# Mutating a nanobody against a Clostridium HMA domain

The target was an HMA domain-containing protein from Clostridium, modelled with this sequence: MKSLLKVANLNTNDDVISIREAVAHNEGVIACEVSLSKKEVSVVYDDKSITEDKIIISIEEVGYSII

The starting binder was this nanobody (VHH): QWQLVESGGGLVQAGGSLRLSCTASGFTVSDHSMGWYRQTAGNEREWVALIFRLGKTVYADSVKGRFTISRDNAKNTVYLQMNSLKPEDTAVYYCTALDVPEDSPLPTKYWGQGTPVTVSS

Folding the sequences together gives this model.
Amino acid sequence: MKSLLKVANLNTNDDVISIREAVAHNEGVIACEVSLSKKEVSVVYDDKSITEDKIIISIEEVGYSII
Amino acid sequence: QWQLVESGGGLVQAGGSLRLSCTASGFTVSDHSMGWYRQTAGNEREWVALIFRLGKTVYADSVKGRFTISRDNAKNTVYLQMNSLKPEDTAVYYCTALDVPEDSPLPTKYWGQGTPVTVSS
């Protein structure tokens, strides 16, 4: 399963690092790429192990807003 | 050769405190996000506390206000201070480290062998 998430306050390389770590801590995440220029997070995950909503919550818990 | 060695688990009465330690070798704890998970018999491991590379900490709702994750970079060690312990906190506690390479989208998670904690009523 692949999801593309838009992040309103993705502004710095530190934000990229934080988002990658927050996503990767979830069991079932296979891959994560973050584009600072597009303000986007692309996640590949096993939808039998985790949901898009859990991934979104994980990003929001570290201080970011999903559009 | 990343290794994580947990210590500090044991038997404690409800209301008591315990500090778990996780000493890392093969990498520097401040360069990676670290965490504590726990597992009760017959259940999957659940996250408890995370400390991110840049210092942000996040806690599960069940432990907020009672548990504190921290790190000591000089000792290459991550701690979990557990206060106001409850019988429901009884579990095997696992230290974890996350490797998220800048040039790869593929994360790798490393685990210690676990340290058991029993909280008696």

Residues are numbered sequentially along each chain, not by an antibody scheme. The site centred on a target helix carrying D14, I17, R20, E21, A24 and H25, flanked by a loop and strand spanning N26 to E33 and by a second helix bearing E61 and V62. The nanobody's CDR2 loop reached both helices, while CDR3 ran from the central helix to the strand.

All structures and binding effects here are computational estimates that experiments would have to confirm. Each step was made on the best design so far and compared with it.

Step 1. V58R replaced a CDR2 valine that only grazed target E61 and V62. Predicted affinity was about the same, and the valine stayed. The arginine lay against target E61 and formed a salt bridge with it, while binder K56 gained a hydrogen bond to the backbone of target V62. Exposed charge pairs compete with water, which may explain why they added so little.

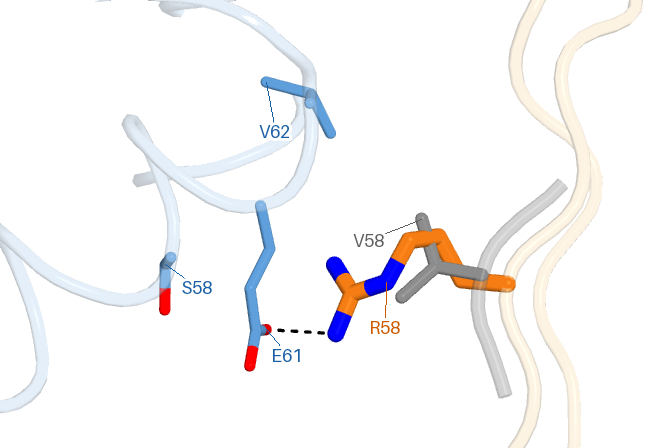
V58R beside target E61 and V62, with the old side chain gray, the new one orange and target residues blue. The close-ups each come from a single predicted structure, whose polar contacts are dashed; only those that persist from model to model count as bonds in the text.

Step 2. L54R + L106E put charges in place of two leucines, which rested on target D14 and A31 respectively. Predicted binding was far weaker, and both mutations were dropped. The variant could not be placed reliably on the target. Lost nonpolar contact or a poorly tolerated charge could be responsible, at either position.

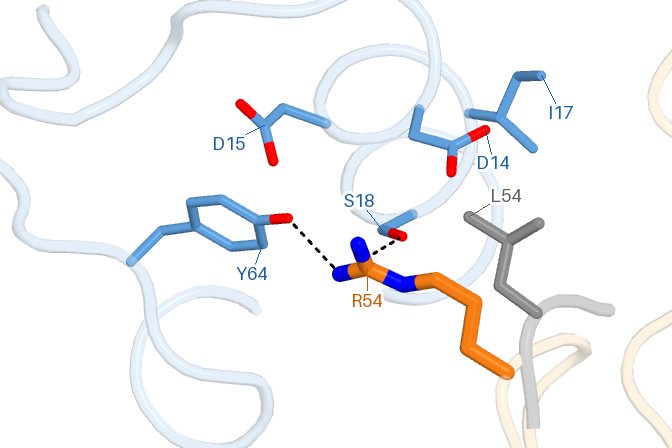
L54R with target D14, D15, I17 and S18.

Step 3. L98N changed a CDR3 leucine seated against target E21, A24 and H25. The variant was far inferior by the score, so the leucine remained. No dependable bound structure emerged. Asparagine is shorter and more polar, and probably could not replace the leucine's hydrophobic cover over the middle of the site.

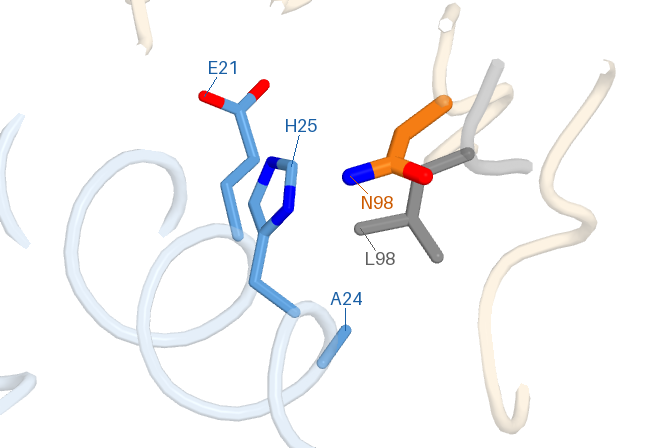
L98N with target E21, A24 and H25.

Step 4. S33G + P107V altered a CDR1 serine that touched target E21 and H25, hydrogen-bonding to the latter, and a CDR3 proline lying on target A24. Predicted affinity was higher, and this became the best design so far. G33 only brushed target E21, and binder F52 lost contact with target H25. However, V107 fitted against target A24 and V29 and made a backbone-to-backbone hydrogen bond with target I30, while the backbone of binder P105 gained a bond to target R20. Valine has the backbone NH that proline lacks, a plausible source of the gain, although neither mutation was tested alone.

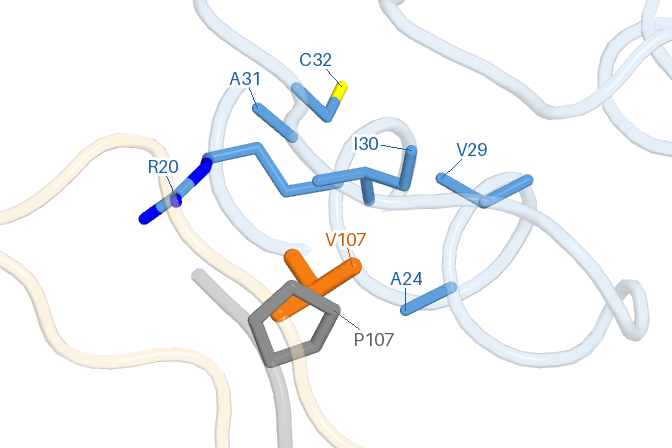
P107V with target A24, V29, I30 and their neighbours.

Step 5. K56F + V107L exchanged a CDR2 lysine resting on target V62 and the new valine, which met target A24, V29 and I30. The pair was expected to hurt binding greatly and was set aside. There was no trustworthy model of the complex to inspect. Either bulkier side chain may have fitted poorly.

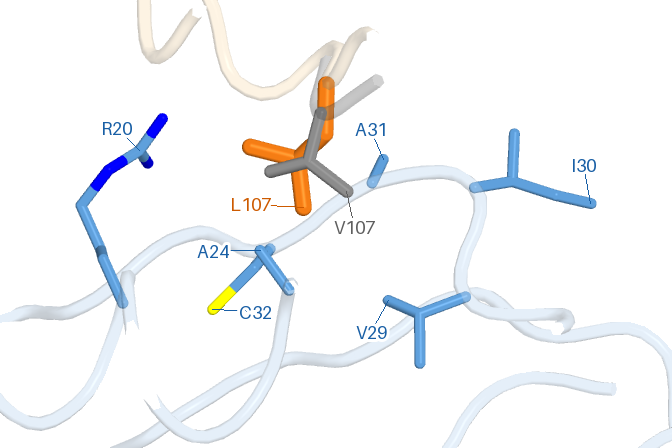
V107L with target A24, V29, I30 and A31.

Step 6. P105Y replaced a CDR3 proline that touched target E33 and hydrogen-bonded through its backbone to target R20 and C32. Predicted binding was weaker, so the proline stayed. Tyrosine kept the contacts with target C32 and E33 but lost the bond to R20, and binder V107 shifted from target V29 to A31. The rigid proline probably helped hold the loop in position along the strand.

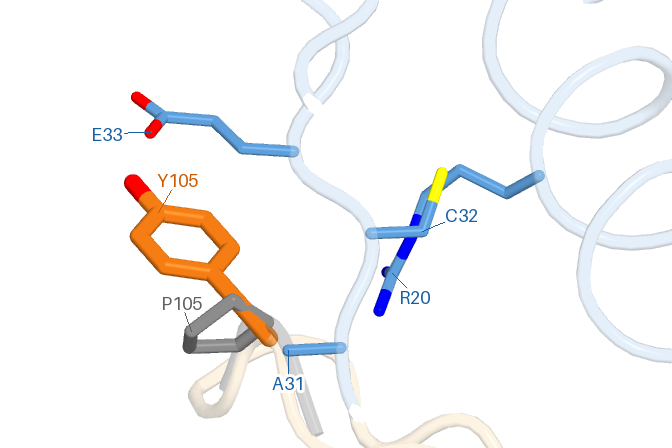
P105Y with target R20, A31, C32 and E33.

Step 7. G33R + K56M changed the glycine lying just within reach of target E21 and the lysine on target V62. Predicted affinity was much lower, and neither mutation was kept. No convincing binding arrangement was found. A long arginine may have crowded the central helix, though this pair alone could not separate the two effects.

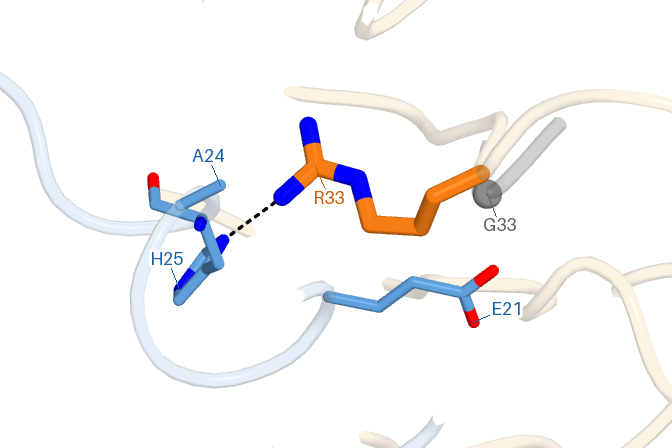
G33R with target E21, A24 and H25.

Step 8. P101E swapped out a CDR3 proline whose backbone hydrogen-bonded to target R20. By the score, the result was far inferior, and it was discarded. Glutamate preserved that bond but formed no salt bridge with the arginine. Further along the loop, P105 lost its bond to target R20 and V107 lost contact with target V29, suggesting that the proline had supported the shape of CDR3.

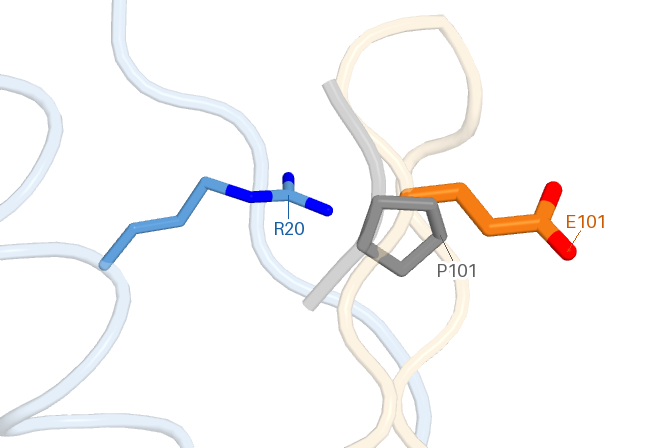
P101E beside target R20.

Step 9. F52P removed a CDR2 aromatic ring that spanned target S18, E21, A22 and V62. Predicted binding weakened, and the phenylalanine was retained. Proline scarcely reached target E21, and binder K56 no longer lay against target V62. New contacts from binder G33 and Y37 apparently could not make up for a broad nonpolar surface bridging both helices.

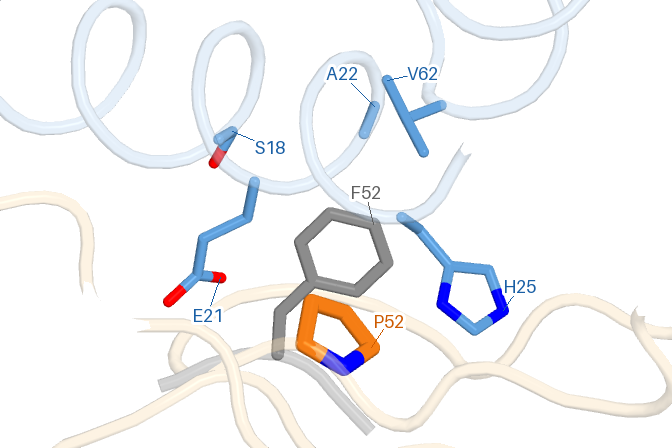
F52P with target S18, E21, A22, H25 and V62.

Step 10. G33D added an acidic side chain where glycine had lightly touched target E21. This was expected to hurt binding severely, so the glycine stayed. The modelling settled on no reliable complex. Crowding is a likely cause, perhaps compounded by repulsion from the target's glutamate.

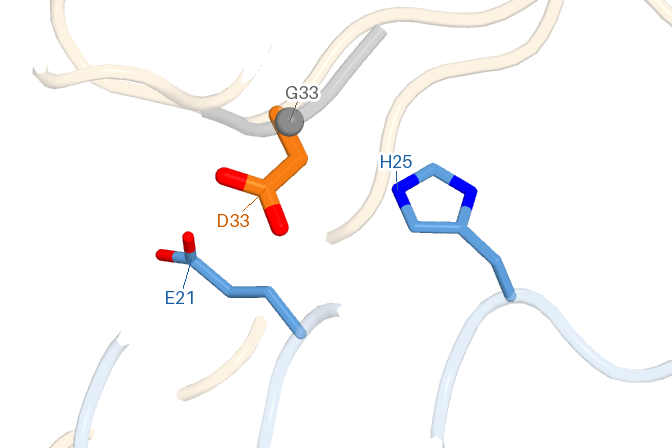
G33D with target E21 and H25.

Step 11. G33I put a branched, nonpolar side chain at the same position near target E21. Predicted affinity was far lower, and the mutation was rejected. Again, the bound arrangement was uncertain. With basic, acidic and hydrophobic replacements all faring badly, and the small starting serine accommodated, lack of room was the simplest explanation.

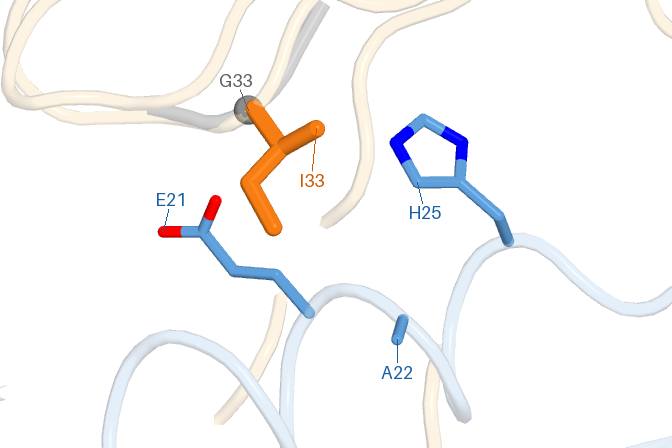
G33I laid onto the earlier design's pose, with target E21, A22 and H25.

Step 12. F52D + P101D replaced the ring covering target S18, E21, A22 and V62, along with the proline bonded to target R20. The variant was inferior by the score and was not carried forward. D52 hydrogen-bonded to target S18 but brought its negative charge close to target E21. D101 kept the backbone bond, while binder V107 moved from target V29 to A31. Lost aromatic contact, repulsion and a looser CDR3 could each have contributed.

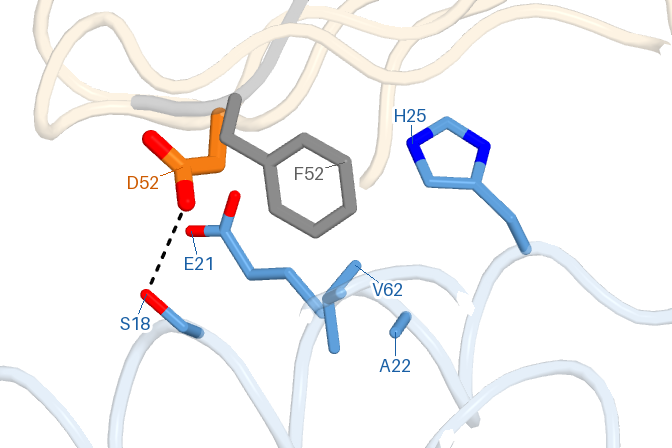
F52D with target S18, E21, A22 and V62.

Step 13. V100L + V107D changed two CDR3 valines, the first against target R20 and the second beside target A24, V29 and I30. Predicted binding was much weaker, and both valines stayed. The nanobody could not be positioned with confidence. Burying an aspartate against nonpolar target residues would probably be costly, though the larger leucine may also have mattered.

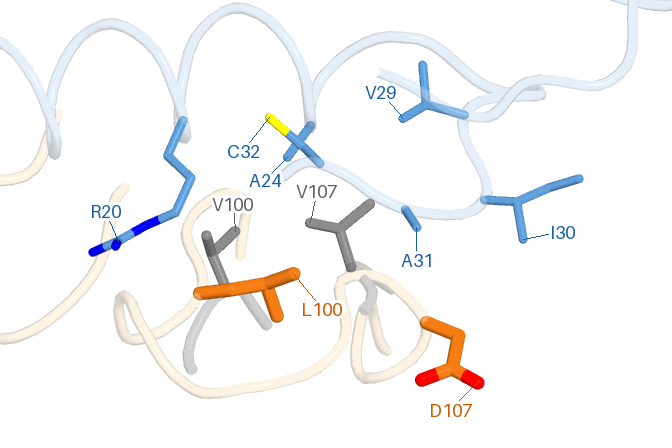
V100L + V107D with target R20, A24, V29 and I30.

Step 14. R53A + P101S altered the proline bonded to target R20 and a CDR2 arginine that lay on target I17 and held target E21 through a salt bridge and a backbone hydrogen bond. Predicted affinity was sharply lower, so the pair was dropped. Both positions kept their backbone bonds, but the arginine's side-chain contacts vanished. Binder V100 and P105 also let go of target R20, and binder V107 left target V29. The CDR3 losses resembled those in step 8, hinting that removing the proline was part of the problem.

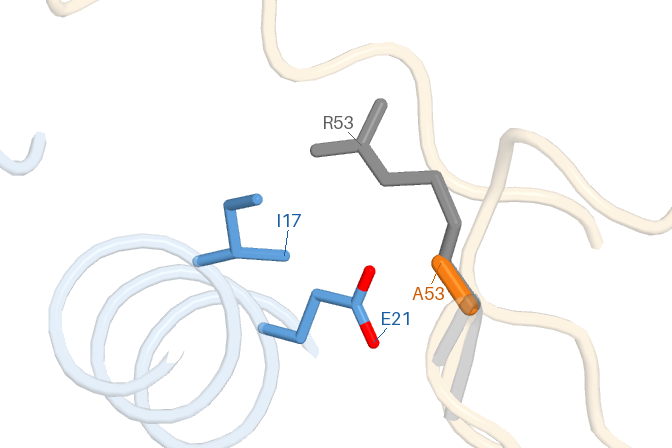
R53A with target I17 and E21.

Step 15. K109L replaced a CDR3 lysine that leaned on target H25 and hydrogen-bonded to its backbone. Predicted binding was stronger, making this the best design so far. The leucine itself only skimmed target A24, H25 and E27, but two binder framework residues now engaged target E27: R45 through a salt bridge and W111 through close contact. The benefit may have been indirect, with leucine letting the framework settle against the target's loop.

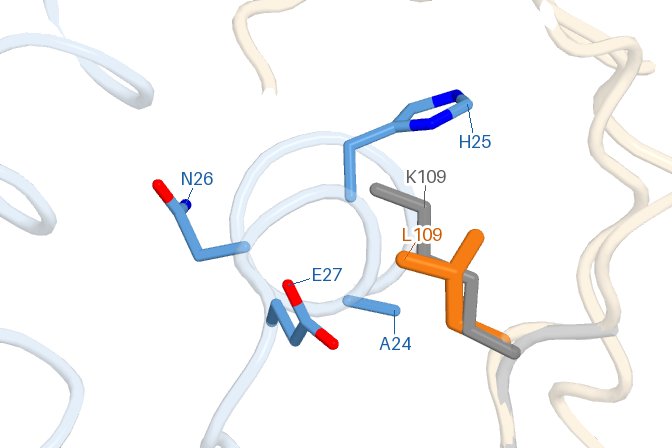
K109L with target A24, H25, N26 and E27.

Step 16. M34H changed a CDR1 methionine in marginal contact with target H25. The variant was superior by the score and became the best design so far. Histidine made equally little contact, but binder Y37 gained a further hydrogen bond to target H25. A small adjustment of neighbouring residues is possible, since the histidine's own contacts did not explain the gain.

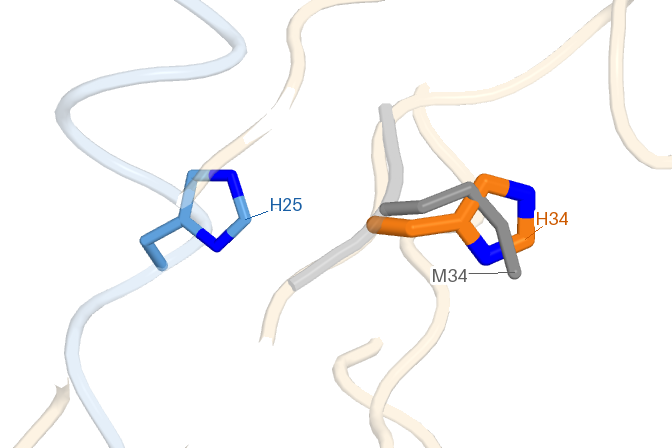
M34H beside target H25.

Step 17. R53T replaced the arginine that, in this design, touched target I17 and bonded through its backbone to target E21. Predicted affinity was essentially unchanged, and the arginine stayed. Threonine kept the backbone bond and added another hydrogen bond to target E21. It gave up target I17, however, and binder W47 lost contact with target E61. These changes may have roughly cancelled.

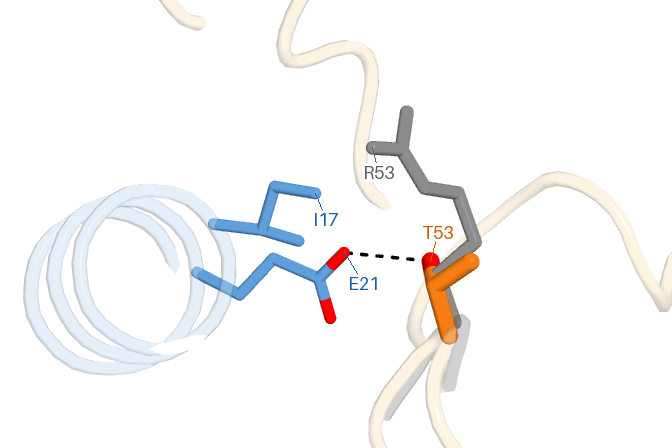
R53T with target I17 and E21.

Step 18. L106R put a positive charge in place of a CDR3 leucine that by now only grazed target R20, I30 and A31. It was expected neither to help nor to hurt appreciably, and was not adopted. Arginine made the same faint contacts, suggesting that this side chain contributed little to the interface.

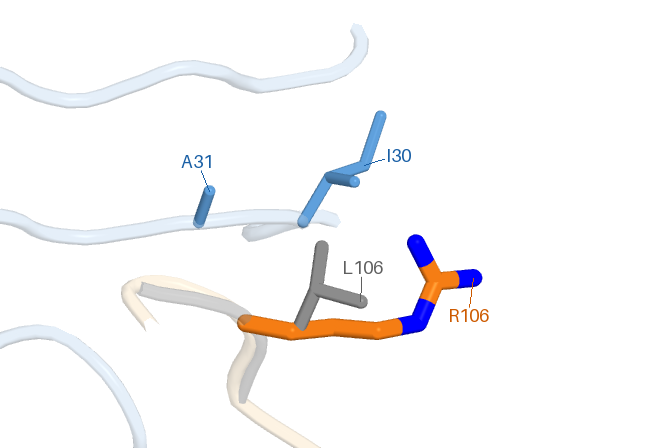
L106R with target I30 and A31.

Step 19. K56M exchanged the lysine that lay against target V62 and hydrogen-bonded to its backbone. Predicted binding was about as strong as before, so the lysine remained. Methionine lost the bond but preserved the packing, which implies that a long, flexible chain was sufficient here. Although the background had changed, this also pointed to G33R as the likelier cause of the loss in step 7.

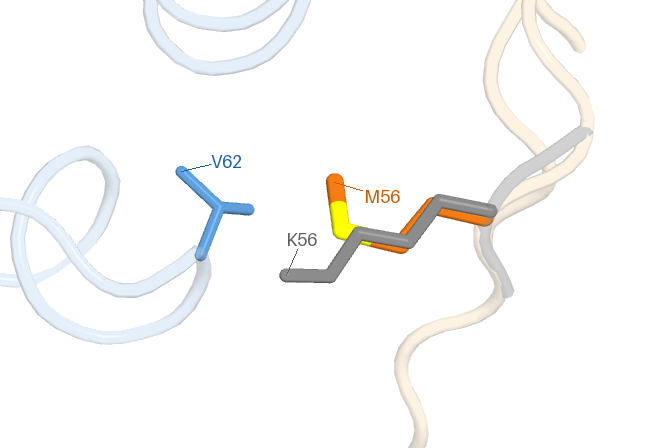
K56M beside target V62.

The best design overall carried S33G + M34H + P107V + K109L. Its predicted affinity was far higher than that of the starting nanobody, and its interface was modelled with confidence.

Its sequence was: QWQLVESGGGLVQAGGSLRLSCTASGFTVSDHGHGWYRQTAGNEREWVALIFRLGKTVYADSVKGRFTISRDNAKNTVYLQMNSLKPEDTAVYYCTALDVPEDSPLVTLYWGQGTPVTVSS

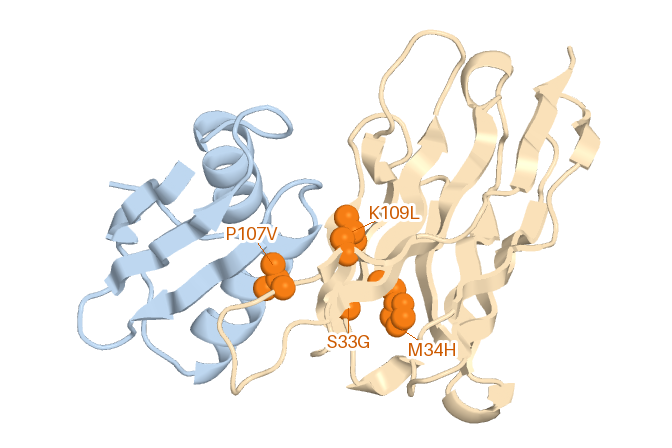
The final complex, with the target pale blue, the binder pale orange and side chains that differ from the start as orange spheres.

For this target, the predictions favored hydrophobic cover on the central helix: an aromatic ring at binder position 52, reaching across to target V62, and leucine at 98 against target E21, A24 and H25. Nearby, they favored a very small residue at binder position 33.

Along the target's strand, they favored a CDR3 shaped for backbone hydrogen bonding, with prolines at 101 and 105 and a compact valine at 107 against target A24 and V29. Leucine at binder position 109 and histidine at 34 were also preferred, apparently because they helped framework residues Y37, R45 and W111 engage target H25 and E27.

Binder positions 53, 56, 58 and 106 each tolerated a substitution, and an extra salt bridge at the edge brought no clear predicted gain. The changes to avoid, according to the predictions, were bulk at 33, loss of the ring at 52, a short polar residue at 98 and replacement of proline 101 or 105. A larger or charged residue at 107 also looked unfavorable, though that evidence came only from paired mutations.